# Edits at the interface of a minibinder against a DsbA-family protein from Granulicatella

The target is a predicted dithiol-disulfide isomerase of the DsbA family from Granulicatella; the sequence may be one domain of it.

Target sequence: MCDILQFPQENCLSSDRIFDLYLFVNPISENCYRCEKEVLEFIDQIPNKVHYHFITFHNFKTVTHFMKKYHLDYKNCELRNEIYRSIYDASLSYKAACLQGKRLGNQFLITLQRYLHVEKVPYSQELIDSLIDEIGLDREMFLEDKESDLVRLDYEKDQKIALEMNIQHNPSLVVFDTSNQHFGMLIDNCISATKLHTVCMEQSEIEETCCSSKQTPCTNANNCCSAIPMTVNHPMN

Starting binder sequence: MTREEFEKLLNENKGNQEKILEKLREENQVLEFIDFLLQSDKFDDEDDDDEDEIIEYIYDEYVISNLIKKR

The two are predicted to dock like this:
């Protein structure tokens, strides 16, 4: 047995590790907006190369949860249908924006969500139209791509990725490390840049050690966070 | 269709969500059935997932084919 190979310090010193992040989002959700910003902040804070993906994902169950969170009548089918259509339209719009560059796509998404949740502007086609101009997207390309089979199939691929990874909620974050290509770590609660630092850079601090301290943040019910190992194939190209 | 007819459809086709949806499409009653399930006391009941599974399947299949706008 080689004790030197067991020392955690070697992992902490390597900036050669490459991370692959999958954040599953509802593009019109405030909690997903916050999580997207936390992920981008983490990426800016570390020297490592990070590949990241915002995967649009929603279904009946996630929409029910969204409606409950916002104190909406989740038994109202017409309201549910309107919300479902808005999420779908926002997802296609994000995909169309991404075809003009990942930076422009992410800027579109973050700006949309800022208008929805900070400026309190209701979702509408007029809002989407104004964002095209504000972000500086090519309008004709955006409108054509949004209606294309390419964007629709890309959206459908997102749903397939979520299914294959057994994602139940949004936001959910899956972290892959180059040393752990066979499975990722799922974070589906308390997604933050601080949590990402712990998961990506940690030596395996046992959760029991953290929770046995009387002064730990883990004693707050609203701050209960965990990383759960996940057996998944790395998503396909 | 009446409430009793919806309950009969559920009882006669246990475990066959595709057949339930097929019948509802033939009768043009998909939205009415979704509303019937949404109003059920068992909807969103932590202890009873059977009706939740049916409504999830039917809604997700119906929305893909009927609610998402073709552009």
């Amino acid at each position: 047995m080689c004790d030197i190979l067991q020392f955690p310090q070697e992992n902490c010193l390597s900036s050669d590790r490459i991370f692959d992040l999958y954040l599953f989002v509802n593009p019109i959700s405030e909690n997903c907006y916050r999580c997207e910003k936390e992920v981008l902040e983490f990426i800016d804070q570390i020297p490592n190369k990070v590949h990241y993906h915002f995967i649009t994902f929603h279904n009946f169950k996630t929409v029910t949860h969204f409606m409950k969170k916002y104190h909406l009548d989740y038994k109202n089918c017409e309201l549910r249908n309107e919300i479902y259509r808005s999420i779908y339209d926002a997802s296609l719009s994000y995909k169309a924006a991404c075809l003009q560059g990942k930076r422009l796509g992410n800027q579109f998404l973050i700006t949309l969500q800022r208008y929805l949740h900070v400026e309190k502007v209701p979702y509408s086609q007029e809002l989407i139209d104004s964002l095209i101009d504000e972000i500086g997207l090519d309008r004709e390309m955006f409108l054509e791509d949004k209606e294309s089979d390419l964007v629709r199939l890309d959206y459908e691929k997102d749903q397939k990725i979520a299914l294959e990874m057994n994602i139940q909620h949004n936001p959910s974050l899956v972290v892959f490390d180059t040393s752990n290509q066979h499975f990722g770590m799922l974070i589906d609660n308390c997604i933050s840049a601080t949590k990402l630092h712990t998961v990506c850079m940690e030596q395996s601090e046992i959760e029991e050690t953290c929770c046995s301290s009387k002064q730990t943040p883990c004693t707050n019910a609203n701050n209960c966070c965990s990383a759960i190992p996940m057996t998944v194939n790395h998503p396909m190209n | 269709m009446t409430r009793e007819e919806f309950e009969k459809l559920l009882n006669e086709n246990k475990g066959n969500q595709e057949k339930i949806l097929e019948k509802l499409r033939e009768e043009n009653q998909v939205l009415e059935f979704i509303d019937f399930l949404l109003q059920s006391d068992k909807f969103d009941d932590e202890d009873d997932d059977d009706e939740d599974e049916i409504i999830e399947y039917i809604y997700d299949e119906y929305v893909i084919s009927n609610l998402i706008k073709k552009r």

Every structure and every binding effect described here is a computer prediction; none has been measured in a laboratory.

## 1. Leu38Pro, Asp44Gly and Val63Asn

The starting design is the first baseline. Its Leu38, on helix 3, packs against the target's Phe60, Lys75 and Cys77. Asp44, in the loop after that helix, forms a salt bridge with the target's Lys68 and lies against Tyr74. Val63, on helix 4, packs on the target's Tyr84. The round replaces all of them, with Leu38Pro, Asp44Gly and Val63Asn.

Modeling suggests that, upon these edits, the binder loses a great deal of affinity for the target. The baseline stays as it is. The model no longer settles on a dependable placement for the binder, so the new side chains have no contacts to read. A likely contributor is Pro38, since proline tends to break a helix, but the edits are not separated.

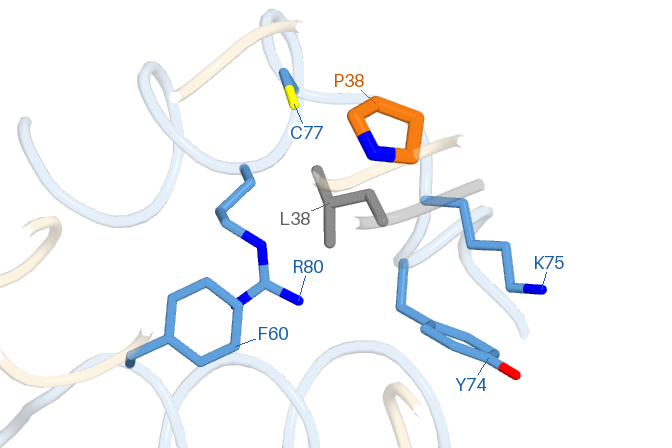
Close-up of Leu38Pro, with the old side chain in gray, the new one in orange and the target's residues, including Phe60, Lys75 and Cys77, in blue. Only one of the repeated predictions is pictured each time, with dashes for its possible hydrogen bonds; the text counts only contacts that most of the models share.

## 2. Glu56Tyr, Tyr59Phe and Arg71Met

Two of these edits are on helix 4. Glu56 rests on the target's Phe60, while Tyr59 packs among Phe60, Arg80, Asn81 and Tyr84 and hydrogen-bonds to Asn81. Arg71, at the binder's C-terminal end, forms a salt bridge with the target's Glu147. The edits are Glu56Tyr, Tyr59Phe and Arg71Met.

With this set, the binder is expected to bind far less tightly, and the baseline is unchanged. Again the model gives no trustworthy placement, so the loss cannot be traced contact by contact. One plausible factor is that phenylalanine lacks the hydroxyl group tyrosine uses for hydrogen bonding.

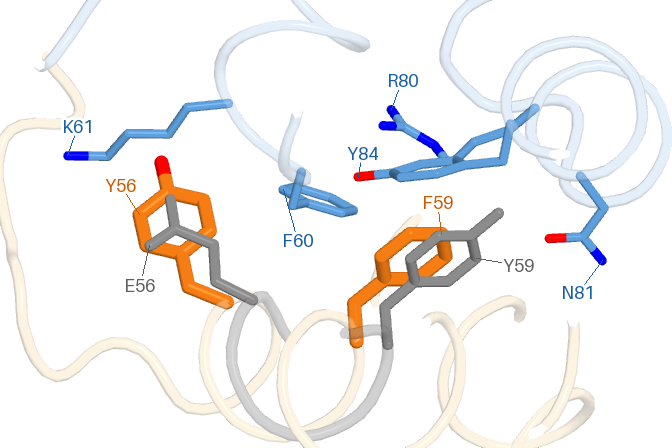
Close-up of Tyr59Phe and Glu56Tyr, with the target's Phe60, Lys61, Arg80, Asn81 and Tyr84.

## 3. Leu31Met and Val63Met

Leu31, on helix 3, only grazes the target's Asn81. Val63, on helix 4, packs on Tyr84. Both become methionine, as Leu31Met and Val63Met.

Checked in silico, the pair looks like a binder upgrade, and it becomes the new baseline. Met63 now packs on the target's Asn81 as well as Tyr84, and Met31 lightly touches Cys77 and Asn81. Nearby, the binder's Ile64 gains packing on Tyr84 and Asp60 gains packing on Phe60. Asp44 trades its salt bridge with Lys68 for one with Lys75 and gives up its packing on Tyr74. The longer, flexible side chain at 63 probably helps by covering more of the target, though the two edits are not tested apart.

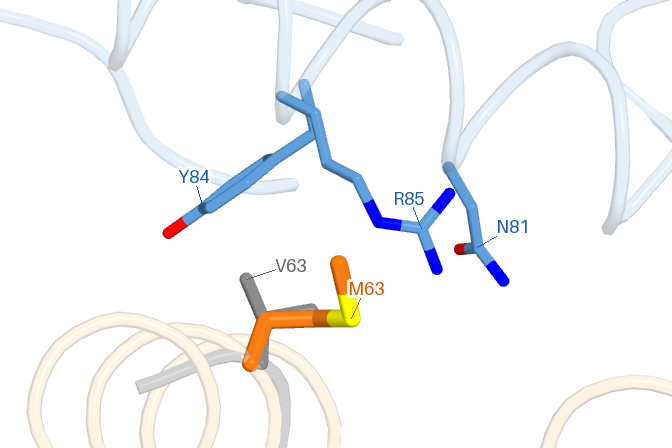
Close-up of Val63Met, with the target's Asn81, Tyr84 and Arg85.

## 4. Glu56Gln, Tyr59Phe and Arg71Lys

This round returns to two helix 4 positions and the C-terminal end, with gentler swaps at 56 and 71. In the baseline, Glu56 packs on the target's Phe60 and Lys61, Tyr59 keeps its packing and its hydrogen bond to Asn81, and Arg71 makes only slight contact with Glu147. The edits are Glu56Gln, Tyr59Phe and Arg71Lys.

Judged against the baseline, the trio is predicted to confer diminished binding to the target, so it is not kept. Gln56 holds the same neighbors as before. Phe59 still packs on Phe60, Arg80 and Tyr84 but loses Asn81, hydrogen bond included. Lys71 finds no lasting partner, and the binder's Asp60 loses its packing on Phe60. The missing hydroxyl at 59 is a reasonable suspect, not an isolated cause.

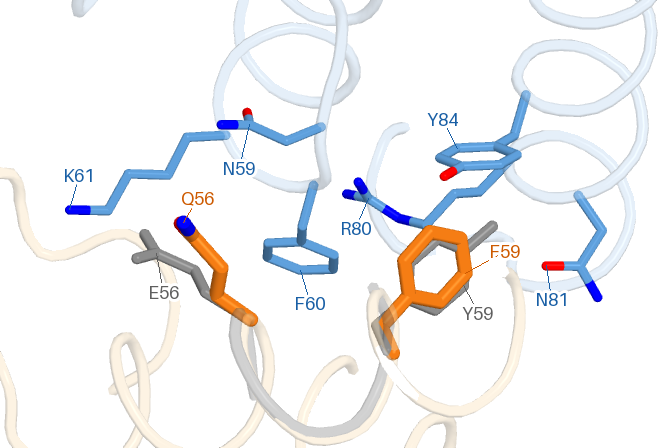
Close-up of Tyr59Phe and Glu56Gln, with the target's Asn59, Phe60, Lys61, Arg80, Asn81 and Tyr84.

## 5. Asp35Glu, Tyr59Phe and Asp60Ile

Asp35, on helix 3, lightly touches the target's Lys75 and Cys77. On helix 4, Tyr59 has its usual aromatic packing and hydrogen bond to Asn81. Its neighbor Asp60 packs on Asn59 and Phe60, and its side chain hydrogen-bonds to the backbone of Phe60 and to Tyr84. The edits are Asp35Glu, Tyr59Phe and Asp60Ile.

Modeling suggests that, with these changes, the binder loses much of its affinity for the target, and the baseline stands. No reliable placement emerges. Isoleucine's side chain cannot hydrogen-bond, so Asp60Ile may forfeit the polar links at 60, but the round does not show how much each edit matters.

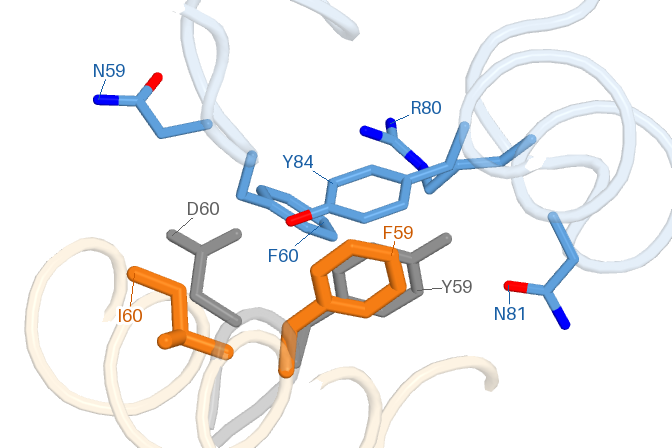
Close-up of Tyr59Phe and Asp60Ile, with the target's Asn59, Phe60, Arg80, Asn81 and Tyr84.

## 6. Gln39Met, Ile55Leu and Glu56Asp

Gln39, near the end of helix 3, uses its side chain to hydrogen-bond to the backbone of the target's Lys75. On helix 4, Ile55 packs on Phe60, and Glu56 packs on Phe60 and Lys61. The edits are Gln39Met, Ile55Leu and Glu56Asp.

With them, the binder is expected to bind less tightly, and the baseline is retained. Leu55 still packs on Phe60, and Asp56 even gains a salt bridge with Lys61. Met31 also packs more firmly on Cys77. Met39, however, merely brushes Lys75. Methionine is a poor substitute for glutamine's hydrogen bond, which may outweigh the gains.

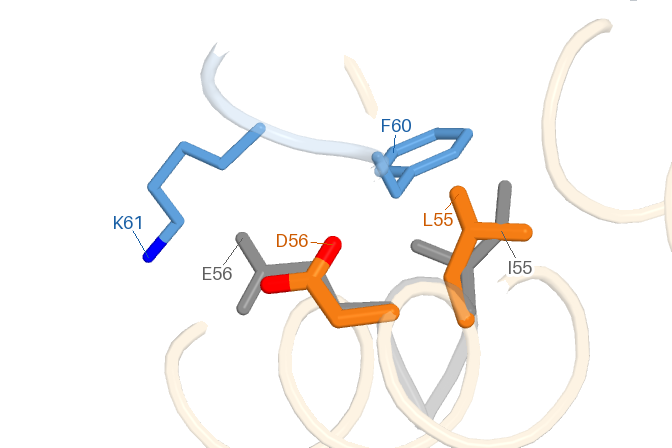
Close-up of Glu56Asp and Ile55Leu, with the target's Phe60 and Lys61.

## 7. Ile34Leu, Glu56Arg and Leu67Phe

Ile34, on helix 3, has a light touch on the target's Cys77. Glu56 packs on Phe60 and Lys61. Leu67, toward the end of helix 4, packs on Tyr84 and Tyr88. The edits are Ile34Leu, Glu56Arg and Leu67Phe.

Checked in silico, the combination looks like a large binder downgrade, so the baseline does not move. Phe67 packs on the target's Arg85 instead of the two tyrosines. Arg56 keeps Phe60 but not Lys61, and Leu34 has no steady contact. Elsewhere, Asp44 loses both its hydrogen bond to Tyr74 and its salt bridge with Lys75, and Ile64 loses Tyr155. New packing by Asp45 on Thr64 and Ile68 on Tyr88 does not compensate. Phenylalanine's bulk may suit the site of Leu67 poorly.

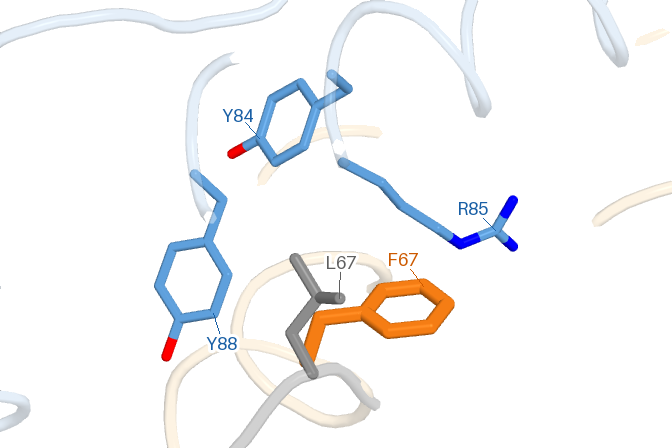
Close-up of Leu67Phe, with the target's Tyr84, Arg85 and Tyr88.

## 8. Leu38Arg, Asp44Asn and Leu67Arg

In the baseline, Leu38 packs on the target's Phe60, Lys75 and Cys77. Asp44 hydrogen-bonds to Tyr74 and forms a salt bridge with Lys75, and Leu67 packs on Tyr84 and Tyr88. The edits are Leu38Arg, Asp44Asn and Leu67Arg.

Judged against the baseline, this set is predicted to confer much weaker binding to the target, and it is dropped. Arg67 does well on paper, with a hydrogen bond to Tyr84, a salt bridge with Glu156 and packing on Tyr88 and Tyr155. At the other end, Asn44 scarcely meets Lys75, Gln39 loses its hydrogen bond, and Phe43 loses its packing on Phe60 and Tyr74. Arg38 sits near the target's Arg80, and this meeting of like charges probably hurts.

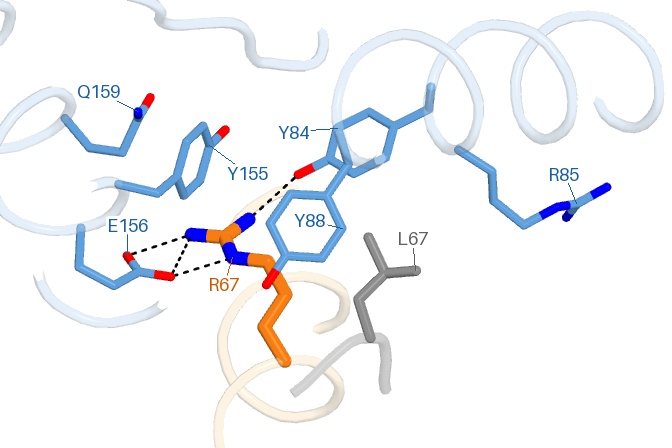
Close-up of Leu67Arg, with the target's Tyr84, Arg85, Tyr88, Tyr155, Glu156 and Gln159.

## 9. Tyr59Met, Ile64Leu and Leu67Thr

All of these edits are on helix 4. Tyr59 packs on Phe60, Arg80, Asn81 and Tyr84 and hydrogen-bonds to Asn81. Ile64 packs on the target's Tyr84 and Tyr155, and Leu67 on Tyr84 and Tyr88. They become Tyr59Met, Ile64Leu and Leu67Thr.

Modeling suggests that the binder loses affinity for the target by a wide margin, leaving the baseline in place. The predicted placement is too uncertain to interpret. Methionine has neither the ring nor the hydroxyl of tyrosine, a probable handicap at 59, but the other edits may share the blame.

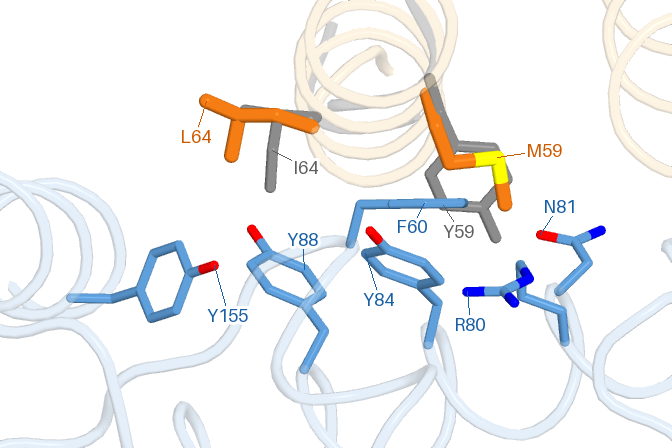
Close-up of Tyr59Met and Ile64Leu, with the target's Phe60, Arg80, Asn81, Tyr84, Tyr88 and Tyr155.

## 10. Met31Phe, Asp45Asn and Lys70Glu

Met31, on helix 3, lightly touches the target's Cys77 and Asn81. Asp45, in the loop, and Lys70, near the end of helix 4, have no steady contact with the target. The edits are Met31Phe, Asp45Asn and Lys70Glu.

With these changes, the binder is expected to bind more tightly, and the design becomes the new baseline. Phe31 packs on Asn81, and Glu70 forms a salt bridge with the target's Arg85. Asn45 still touches nothing steadily. Asp44 switches its salt bridge back from Lys75 to Lys68 and packs on Tyr74 again. Placing a negative charge near Arg85 is a sensible partial explanation, though the edits arrive together.

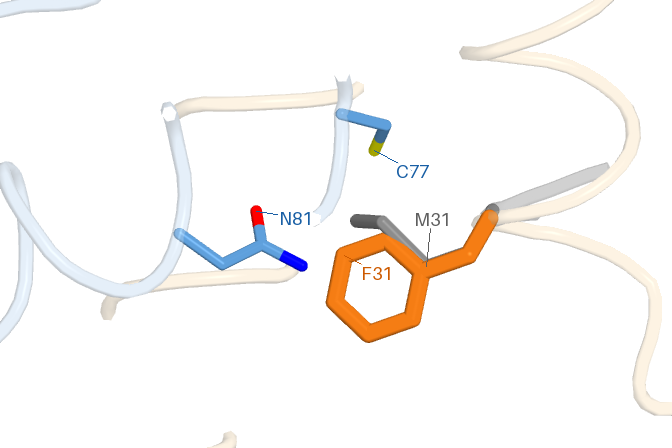
Close-up of Met31Phe, with the target's Cys77 and Asn81.

## 11. Phe43Ala, Met63Pro and Leu67Met

Phe43, in the loop, packs on the target's Phe60, Tyr74 and Lys75. On helix 4, Met63 packs on Asn81, Tyr84 and Arg85, and Leu67 on Tyr84, Arg85 and Tyr88. The edits are Phe43Ala, Met63Pro and Leu67Met.

Checked in silico, the trio looks like a severe binder downgrade, and the baseline holds. The binder shifts on the target, and none of the new side chains keeps a steady contact. Asp44 loses Lys68 and Tyr74, while Phe31 moves from Asn81 to Cys77. Proline within helix 4 probably disturbs the helix, but the loss of Phe43's ring could matter as well.

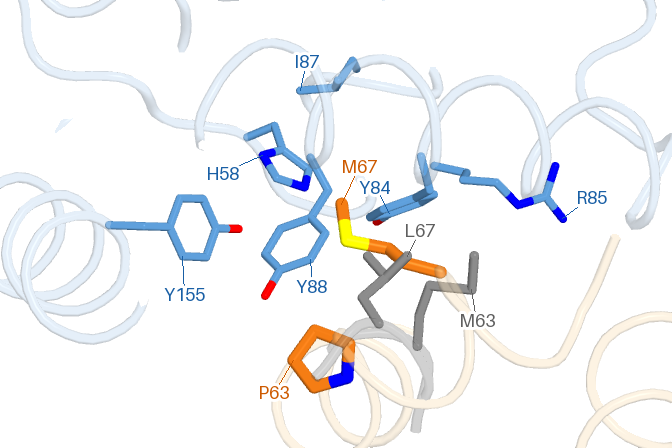
Close-up of Leu67Met and Met63Pro, the old binder laid onto the new pose, with the target's His58, Tyr84, Arg85, Ile87, Tyr88 and Tyr155.

## 12. Phe31Met and Ile64Met

Phe31 packs on the target's Asn81. Ile64 packs on Tyr84, Tyr88 and Tyr155. This round makes Phe31Met, restoring an earlier residue, together with Ile64Met.

Judged against the baseline, the pair is predicted to confer essentially no change in binding to the target, and the baseline is kept. Met64 holds all of the tyrosines that Ile64 holds. Met31 falls back to light contact with Cys77 and Asn81, and Ile34 loses its packing on Cys77. Both side chains at 64 are nonpolar, which probably explains why the tyrosines accept either.

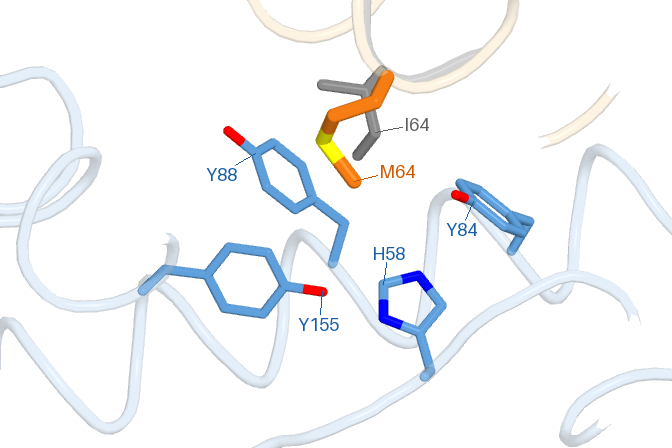
Close-up of Ile64Met, with the target's His58, Tyr84, Tyr88 and Tyr155.

## 13. Phe31Met, Gln39His and Ile64Met

The same two edits return with a third. Gln39 hydrogen-bonds to the backbone of the target's Lys75, Phe31 packs on Asn81, and Ile64 packs on its tyrosines. The edits are Phe31Met, Gln39His and Ile64Met.

Modeling suggests that the binder roughly retains its affinity for the target, so the baseline remains. His39 packs on Lys75 in place of the hydrogen bond. Met31 packs on Cys77, and Met64 keeps Tyr84 and Tyr88 but not Tyr155. Asp44 gains a salt bridge with Lys75, while Ile34 and Leu38 lose Cys77 and Phe43 loses Lys75. These gains and losses may simply offset one another.

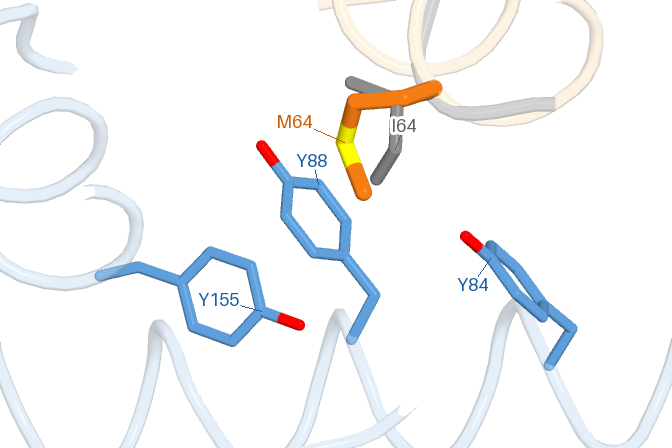
Close-up of Ile64Met, with the target's Tyr84, Tyr88 and Tyr155.

## 14. Ile68Val and Glu70Gln

Both positions lie near the end of helix 4. Ile68 packs on the target's Arg152, and Glu70 forms its salt bridge with Arg85. The edits are Ile68Val and Glu70Gln.

With both in place, the binder is expected to bind about as tightly as before, and the baseline stays. Val68 still packs on Arg152. Uncharged Gln70 loses Arg85, and Asp60 loses its hydrogen bond to Tyr84. The contacts alone would suggest some cost, and they do not explain why none is predicted.

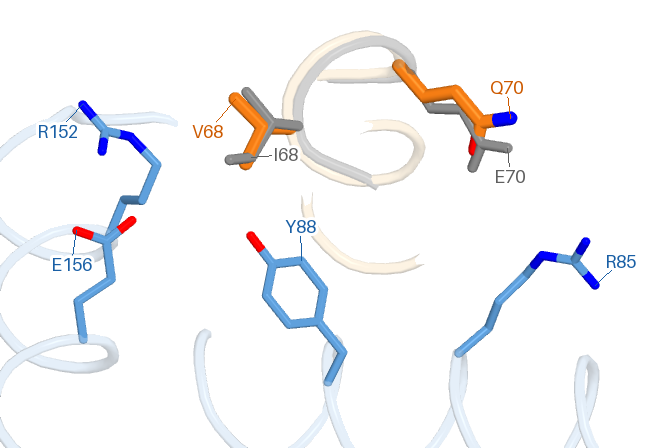
Close-up of Ile68Val and Glu70Gln, with the target's Arg85, Tyr88, Arg152 and Glu156.

## 15. Asp35Val, Ile64Gln and Glu70Arg

Asp35 lightly touches the target's Lys75 and Cys77. Ile64 packs on Tyr84, Tyr88 and Tyr155, and Glu70 pairs with Arg85. The edits are Asp35Val, Ile64Gln and Glu70Arg.

Checked in silico, the set looks like a binder downgrade, and it is not adopted. Val35 packs on Cys77, but Gln64 keeps only a hydrogen bond to Tyr84, and Arg70 has no steady partner. Phe31 swaps Asn81 for Cys77, Ile34 loses Cys77, and Asp60 loses its hydrogen bond to Tyr84. Polar glutamine is probably a weaker match than a nonpolar side chain for the tyrosines.

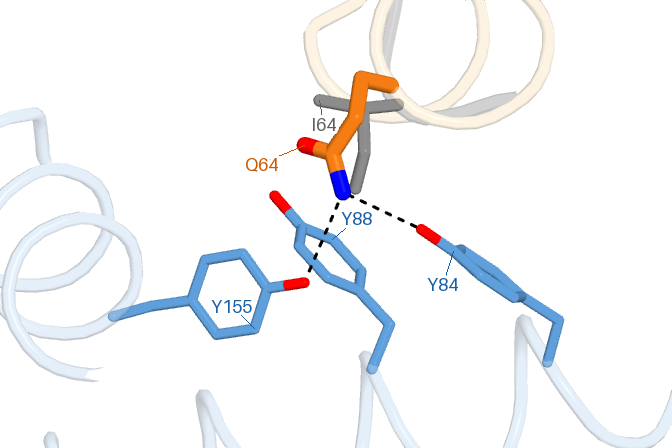
Close-up of Ile64Gln, with the target's Tyr84, Tyr88 and Tyr155.

## 16. Leu38Arg, Ile55Leu and Ile68Ala

Leu38 packs on the target's Phe60, Lys75 and Cys77, Ile55 on Phe60, and Ile68 on Arg152. The edits are Leu38Arg, Ile55Leu and Ile68Ala.

Judged against the baseline, these edits are predicted to confer far weaker binding to the target, and the baseline is unchanged. Arg38 keeps only Cys77, Leu55 scarcely reaches Phe60, and Ala68 has slight contact with Tyr88 and Arg152. Gln39 loses its hydrogen bond, Phe43 loses Phe60, and Ile34 loses Cys77. A charged side chain likely fits poorly where Leu38 meets Phe60.

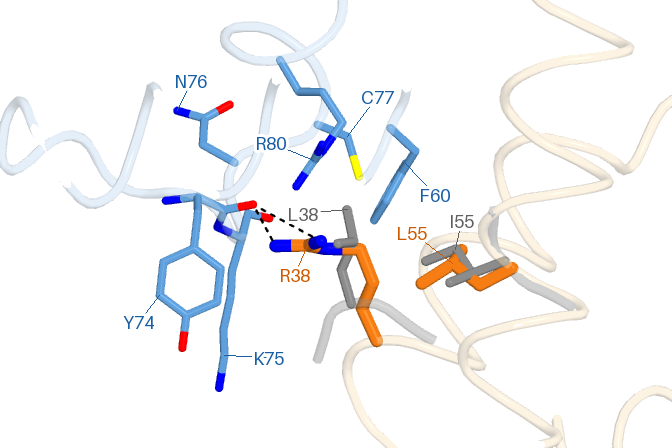
Close-up of Leu38Arg and Ile55Leu, with the target's Phe60, Tyr74, Lys75, Asn76, Cys77 and Arg80.

## The best design

The overall best is the design from Round 10, predicted to bind far better than the starting one. It differs from the start by Leu31Phe, Asp45Asn, Val63Met and Lys70Glu.

Final binder sequence: MTREEFEKLLNENKGNQEKILEKLREENQVFEFIDFLLQSDKFDNEDDDDEDEIIEYIYDEYMISNLIKER

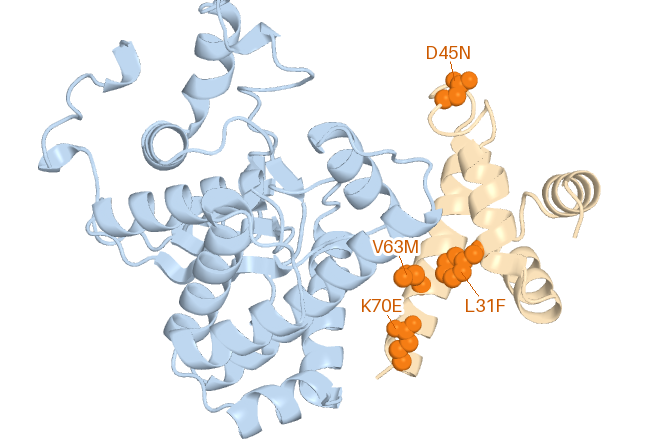
The whole final complex, with the target in pale blue, the binder in pale orange and the side chains that differ from the start as orange spheres.

## What this target wants from a binder

The predictions favor a nonpolar face on helix 4 against the target's Tyr84, Tyr88 and Tyr155. Leucine is the safest choice at 67: phenylalanine, arginine, threonine and methionine all appear there in heavily losing sets, though never alone. At 64, isoleucine and methionine both serve, while glutamine belongs to a losing set. Methionine is favored at 63, and asparagine and proline are best avoided.

Around the target's Phe60, the predictions favor leucine at 38 and phenylalanine at 43. Proline or arginine at 38, and alanine at 43, occur only in sets with large predicted losses. Tyrosine at 59 offers both a ring and a hydroxyl, and every set that removes it loses. Aspartate at 60 supplies hydrogen bonds that isoleucine cannot.

Charge calls for more caution. Aspartate at 44 can pair with the target's Lys68 or Lys75, and sets replacing it with glycine or asparagine fare badly. Glutamate at 70 can pair with Arg85, yet glutamine there, alongside Ile68Val, costs nothing noticeable; arginine would bring a like charge and sits in a losing set. Position 31 accepts phenylalanine or methionine in the sets tried, and 39 appears to tolerate histidine.

Above all, the predictions favor keeping proline out of the helices and charge away from position 38. Because almost every lesson comes from edits made together, single edits would be the clearest next test.